# An antibody Fv against a Clostridium response regulator

The target is a response regulator from Clostridium: MNIFVSDTLQNLKNGLEKRGYSTYNNNNYDVIICDLKGDMLIDKYLKNNKRNTDILIIDSAGKTIEEIENILNIRINDCII

The starting Fv, with heavy (HC) and light (LC) chains each numbered sequentially: VH: EVQLLESGPELVRLGASVKVSCKASGYSSPFYFMYWVKQSHGKSLEWIGYIFYHNARTSYNQKFKGKATLTVDKSSSTAFMHLNSLTSEDSAVYYCARNDVSFDADSPSAYWGQGTSVTVSS VL: DIVMTQAAPSVPVTPGESVSISCRSSKSVLNSRGHNKLYWFLQRPGQSPQLLIYRASNRYSGVPDRFSGSGSGTAFTLRISKVEAEDVGVYYCMQSLGGTLTFGGGTKLDVK

All structures and binding outcomes here are computed predictions, not measurements.

## The heavy-chain loops

Step 1 combines HC D104S and LC L101F. HC Asp104 rests against target Arg51, near the like-charged Asp54, while LC Leu101 grazes target Ile81. The variant is predicted to underperform the starting design by far, so the start remains the current lead. No reliable complex emerges. Losing an acid beside target Arg51 may matter, as may the bulkier LC ring.

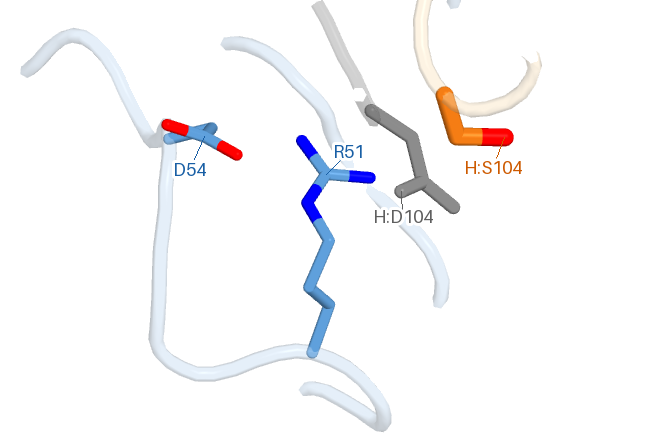
HC D104S overlaid on the earlier pose near target Arg51 and Asp54, with the old side chain gray, the new orange and target residues blue. The close-ups each come from a single predicted structure, whose polar contacts are dashed; some don't hold up in repeat predictions, and the text doesn't count them.

Step 2 makes HC F52W and HC P108L. HC Phe52 lies against target Ile76; HC Pro108 has no lasting target contact. Predicted binding improves, and both substitutions are kept. HC Trp52 still meets target Ile76, HC Leu108 stays unengaged, and HC His54 gains target Gly20 and Tyr21 as HC Phe31 leaves the glycine. A broader ring may cover the isoleucine better, or removing proline may relax the loop.

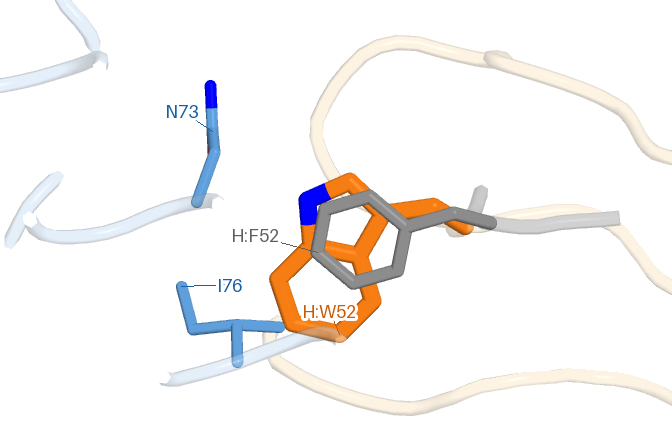
HC F52W with target Asn73 and Ile76.

Step 3 introduces HC S107Y and HC A110N, where neither original residue steadily touches the target. Carrying these, the Fv is expected to bind better than the current lead, and replaces it. HC Tyr107 finds no regular partner and HC Asn110 only brushes target Ile81, but HC Phe33 now meets target Cys79 and LC Leu101 settles against target Ile81. The benefit may therefore be indirect.

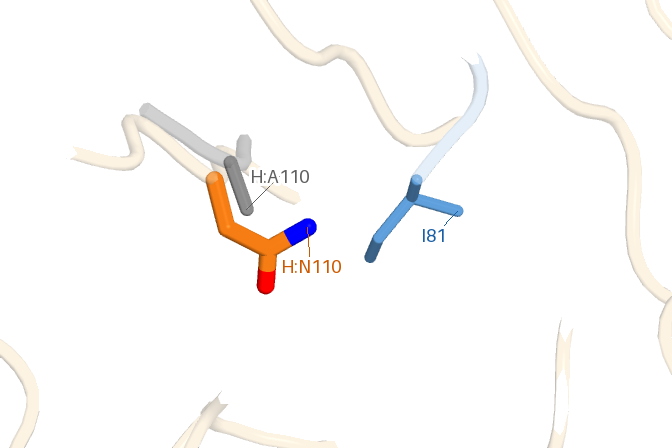
HC A110N with target Ile81.

## Around the target's C-terminus

Step 4 pairs HC N99K with LC L101V. Both original residues lie against Ile81, the target's terminal residue. The pair is predicted to fall far short of the current lead and is dropped. HC Lys99 keeps that contact and hydrogen-bonds to the backbone of target Cys79, but LC Val101 scarcely reaches the isoleucine. HC Phe33 loses target Cys79, and LC Lys37 its bond to target Ile80. Looser packing, or a charge among nonpolar groups, may outweigh the new bond.

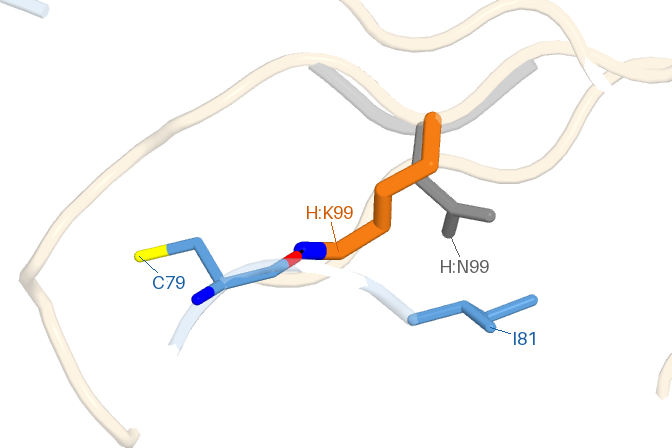
HC N99K with target Cys79 and Ile81.

Step 5 makes HC R57Q and LC K37Y. HC Arg57 hydrogen-bonds to target Asn77, and LC Lys37 to the target backbone at Asp78, Ile80 and Ile81. Modelled binding worsens, and the current lead stands. HC Gln57 disengages, LC Tyr37 bonds only to target Asp78, and HC His54 leaves target Tyr21. Glutamine may be too short to replace arginine, or the rigid tyrosine may fit awkwardly.

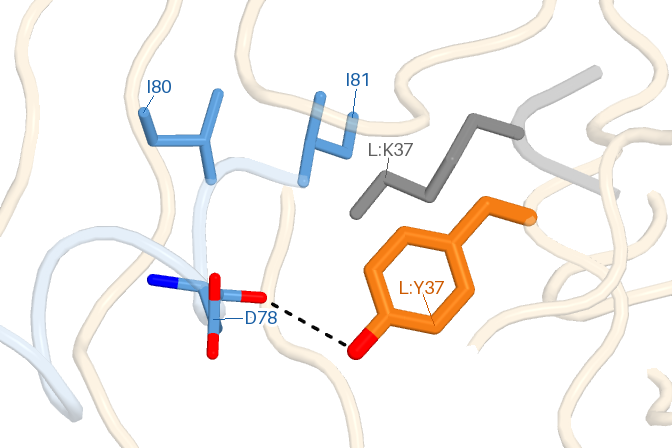
LC K37Y with target Asp78, Ile80 and Ile81.

Step 6 brings HC V101D and LC S96N. HC Val101 nestles among target Met1, Ile76 and Cys79, with a main-chain hydrogen bond to the methionine; LC Ser96 touches target Ile81 and bonds to its backbone. With these substitutions, the Fv is predicted to bind far worse than the current lead, and neither is kept. Its placement is uncertain, but burying a carboxylate among nonpolar side chains is a plausible cost.

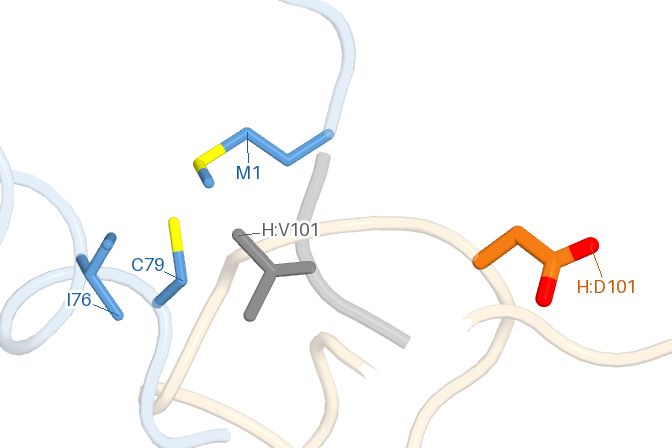
HC V101D overlaid on the earlier pose, with target Met1, Ile76 and Cys79.

Step 7 combines HC F33L and LC L101F. HC Phe33 spans target Ile76, Cys79 and Ile80, and LC Leu101 contacts target Ile81. The variant underperforms the current lead in the prediction and is set aside. The pose shifts, leaving both new side chains on target Ile81. HC His54 trades target Arg19 and Tyr21 for a bond to Asn73, HC Asp104 forms a salt bridge with target Arg51, and HC Tyr35 loses its backbone bond. The gains apparently cannot replace the broad aromatic contact, although LC Phe101 may also contribute to the shift.

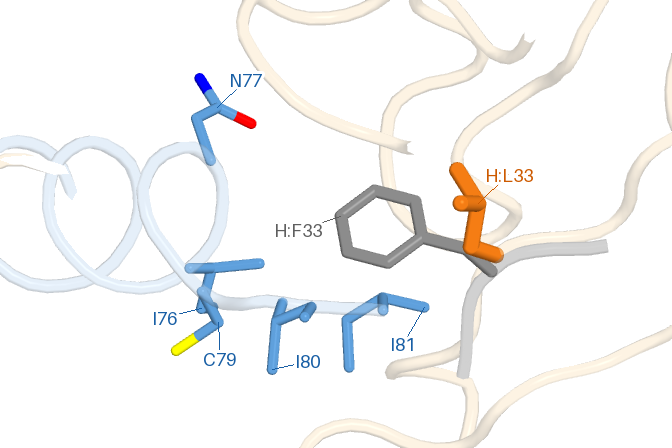
HC F33L with target Ile76, Asn77, Cys79, Ile80 and Ile81.

Step 8 introduces HC Y35W and LC R33Y. HC Tyr35 touches target Ile81 and bonds to its backbone; LC Arg33 forms a salt bridge with target Asp78 but lies against the like-charged Arg75. Computed binding holds about level, and the current lead stays. HC Trp35 covers target Ile80 and Ile81, and LC Tyr33 target Arg75 and Asp78. LC Asn31 gains a bond to that aspartate, while LC Lys37 and Ser96 lose bonds to the target backbone. Added packing and relieved repulsion may offset the polar losses.

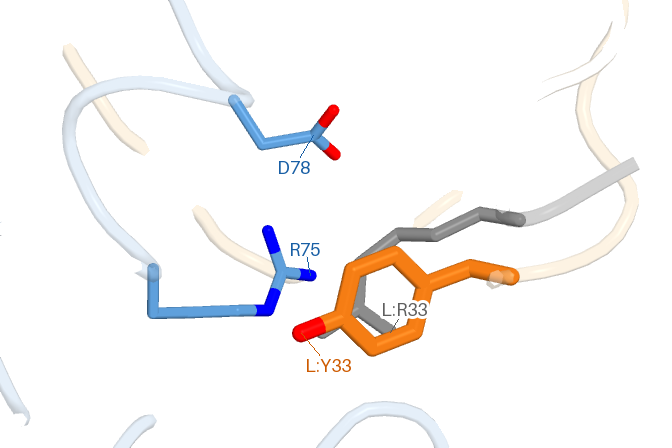
LC R33Y with target Arg75 and Asp78.

## The Asp30 region and the neighboring terminus

Step 9 makes HC H54F and HC S102R. HC His54 touches target Tyr21 and bonds to the backbone of target Arg19; HC Ser102 only skims target Asp30 and Cys79. Carrying both, the Fv is predicted to bind better and becomes the current lead. HC Phe54 gives up the bond but covers target Gly20 and Tyr21. HC Arg102 hydrogen-bonds to target Asn28 and forms a salt bridge with target Asp30, despite target Arg51 nearby, while HC Val101 loses its packing with target Met1. Charge pairing and aromatic packing could both contribute.

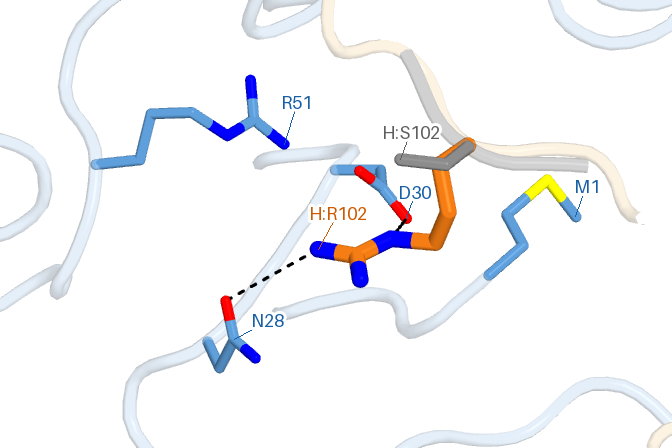
HC S102R with target Met1, Asn28, Asp30 and Arg51.

Step 10 pairs LC S96L with LC G99F. LC Ser96 sits against target Ile81, and LC Gly99 just reaches target Ile80. The pair is predicted to trail the current lead by a wide margin and is discarded. The model finds no dependable arrangement; both substitutions add bulk where the target's terminus probably leaves little room.

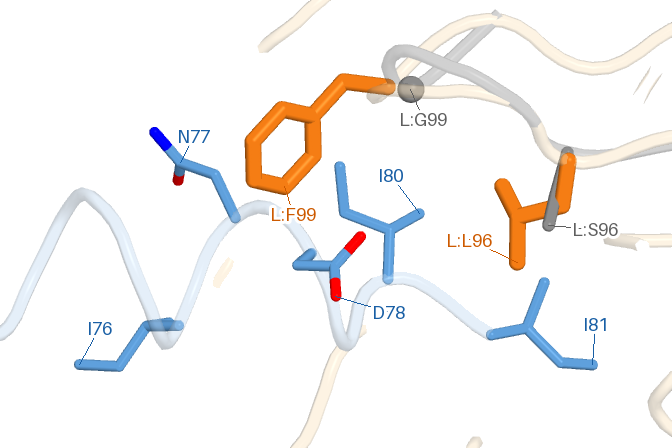
LC G99F and S96L overlaid on the earlier pose, with target Ile76, Asn77, Asp78, Ile80 and Ile81.

Step 11 brings HC N99Y and HC F103V. HC Asn99 contacts target Ile81. HC Phe103 sits among target Met1, Asp30, Val31, Leu56, Arg75, Ile76 and Cys79, its backbone bonding to the aspartate. Predicted binding worsens sharply, and the current lead is unchanged. No trustworthy contacts can be assigned. Valine probably underfills this largely nonpolar pocket, and tyrosine may crowd the terminus.

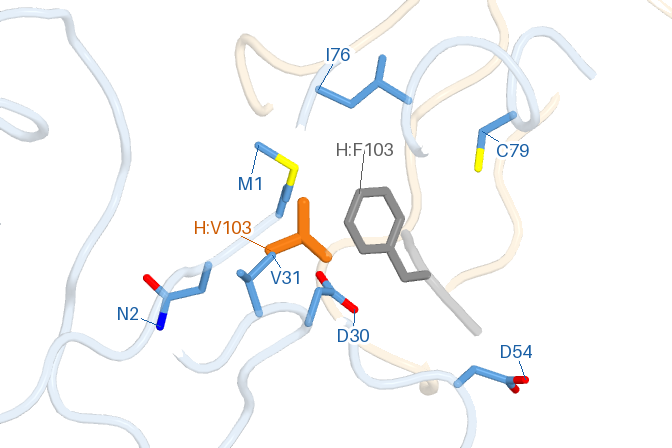
HC F103V overlaid on the earlier pose, with target residues including Met1, Asp30, Val31, Ile76 and Cys79.

Step 12 combines HC Y35S and LC K37N. HC Tyr35 leans on target Ile81, and LC Lys37 bonds to the target backbone at Asp78 and Ile81. So substituted, the Fv is expected to bind much like the current lead, which is retained. Neither shorter side chain keeps a steady hold on the target. The contacts do not explain this tolerance, which suggests that the lost interactions are dispensable here.

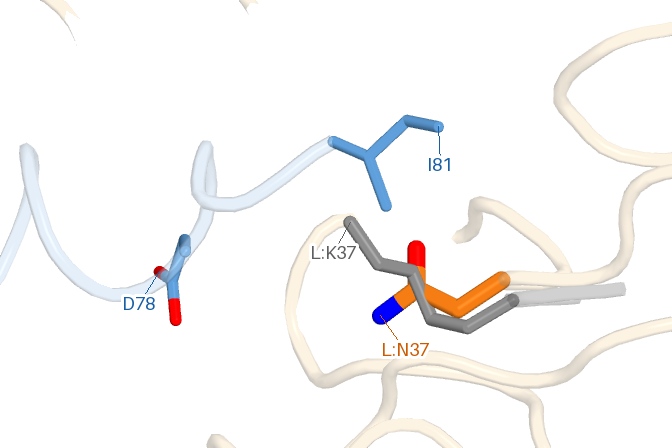
LC K37N with target Asp78 and Ile81.

## The pocket and the surrounding surface

Step 13 introduces HC R57Y and HC A105V. HC Arg57 hydrogen-bonds to target Asn77, and the backbone of HC Ala105 to target Asp54. The variant is computed to underperform the current lead severely and is dropped. Its binding mode is unresolved. As in step 5, losing the arginine's reach may hurt, though a branched valine could also distort its loop.

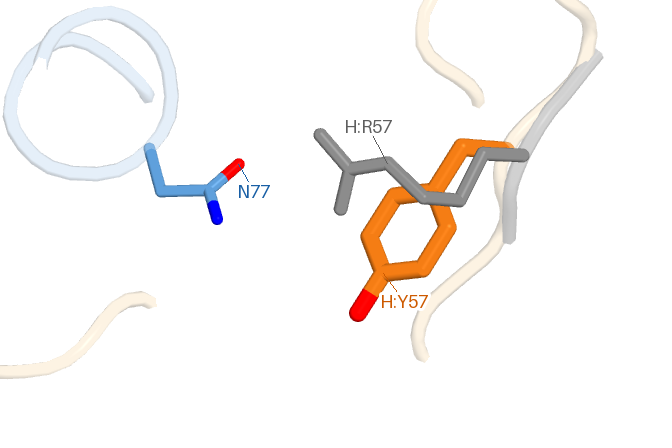
HC R57Y overlaid on the earlier pose, with target Asn77.

Step 14 makes HC F54H and HC F103E. HC Phe54 covers target Gly20 and Tyr21, while HC Phe103 occupies the pocket lined by target Val31, Leu56 and Ile76. Modelled binding worsens greatly, and neither substitution is kept. No convincing complex forms. Earlier leads accommodate HC His54, so suspicion falls on the glutamate, which would put a negative charge in a nonpolar site beside target Asp30.

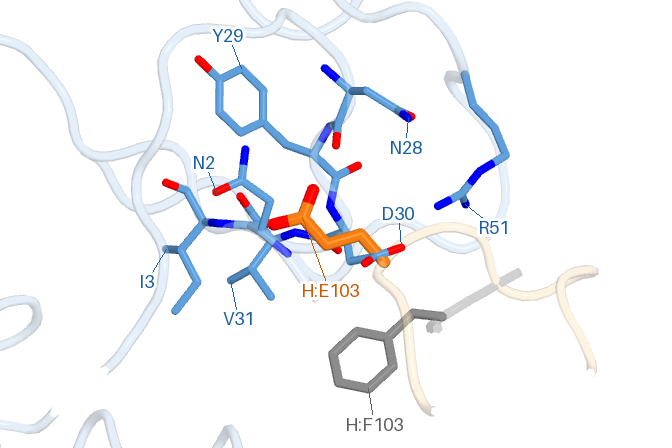
HC F103E overlaid on the earlier pose, with target residues including Asn28, Asp30, Val31 and Arg51.

Step 15 pairs LC Y39I with LC S96T. Both original residues touch target Ile81, and LC Tyr39 also bonds to its backbone. Carrying the pair, the Fv is predicted to bind worse than the current lead, which stands. Both new residues still touch the isoleucine, and LC Thr96 gains a backbone bond to it, but those from LC positions 37 and 39 disappear. HC Phe33 also loses target Cys79. The branched side chains may seat the terminus less well.

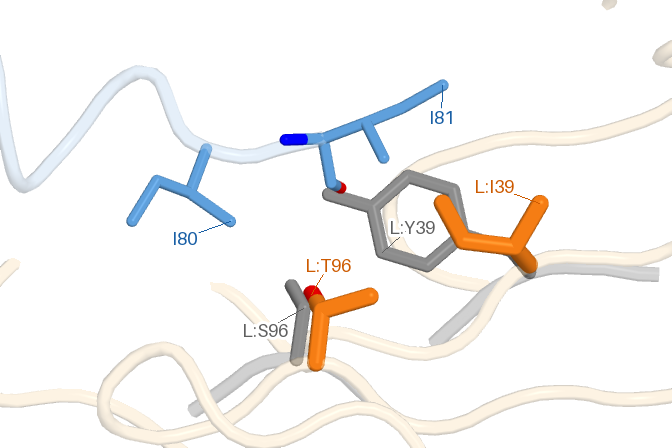
LC S96T and Y39I with target Ile80 and Ile81.

## The interface as a whole

The best design comes from step 9 and carries HC F52W, H54F, S102R, S107Y, P108L and A110N, with the LC unchanged. It is predicted to bind far better than the start, through a confidently modelled interface.

Its sequence: VH: EVQLLESGPELVRLGASVKVSCKASGYSSPFYFMYWVKQSHGKSLEWIGYIWYFNARTSYNQKFKGKATLTVDKSSSTAFMHLNSLTSEDSAVYYCARNDVRFDADYLSNYWGQGTSVTVSS VL: DIVMTQAAPSVPVTPGESVSISCRSSKSVLNSRGHNKLYWFLQRPGQSPQLLIYRASNRYSGVPDRFSGSGSGTAFTLRISKVEAEDVGVYYCMQSLGGTLTFGGGTKLDVK

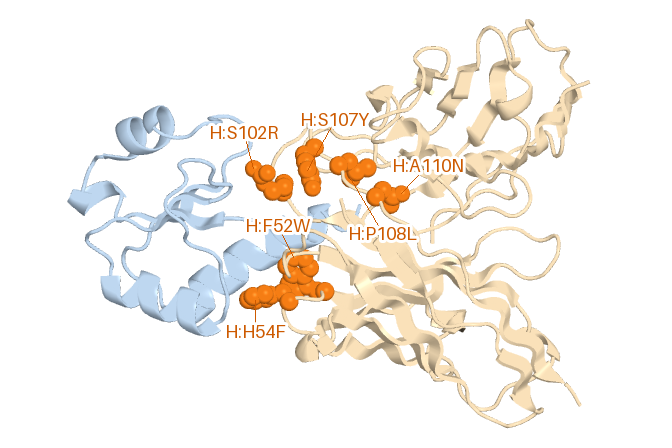
The whole final complex, with the target pale blue, the binder pale orange and side chains that differ from the start as orange spheres.

The predictions favor an aromatic core with polar contacts at its edges, although paired substitutions leave each residue's share an inference. HC Phe103 fills the target's pocket, beside the nonpolar HC Val101. HC Phe33 and Trp52 cover the surface around target Ile76, and HC Phe54 covers target Gly20 and Tyr21. At the edges, the favored partners are HC Arg102 for target Asp30, HC Asp104 for target Arg51, and HC Arg57 for target Asn77.

Around target Ile80 and Ile81, the predictions favor keeping LC Tyr39 and Leu101, with compact residues at HC 99, LC 96 and LC 99. HC 35 and LC 33 appear more permissive, and LC 37 accepts asparagine alongside HC Y35S. The changes to avoid are acids at HC 101 or 103, smaller replacements for the core aromatics, and added bulk at the compact positions enclosing the target's C-terminus.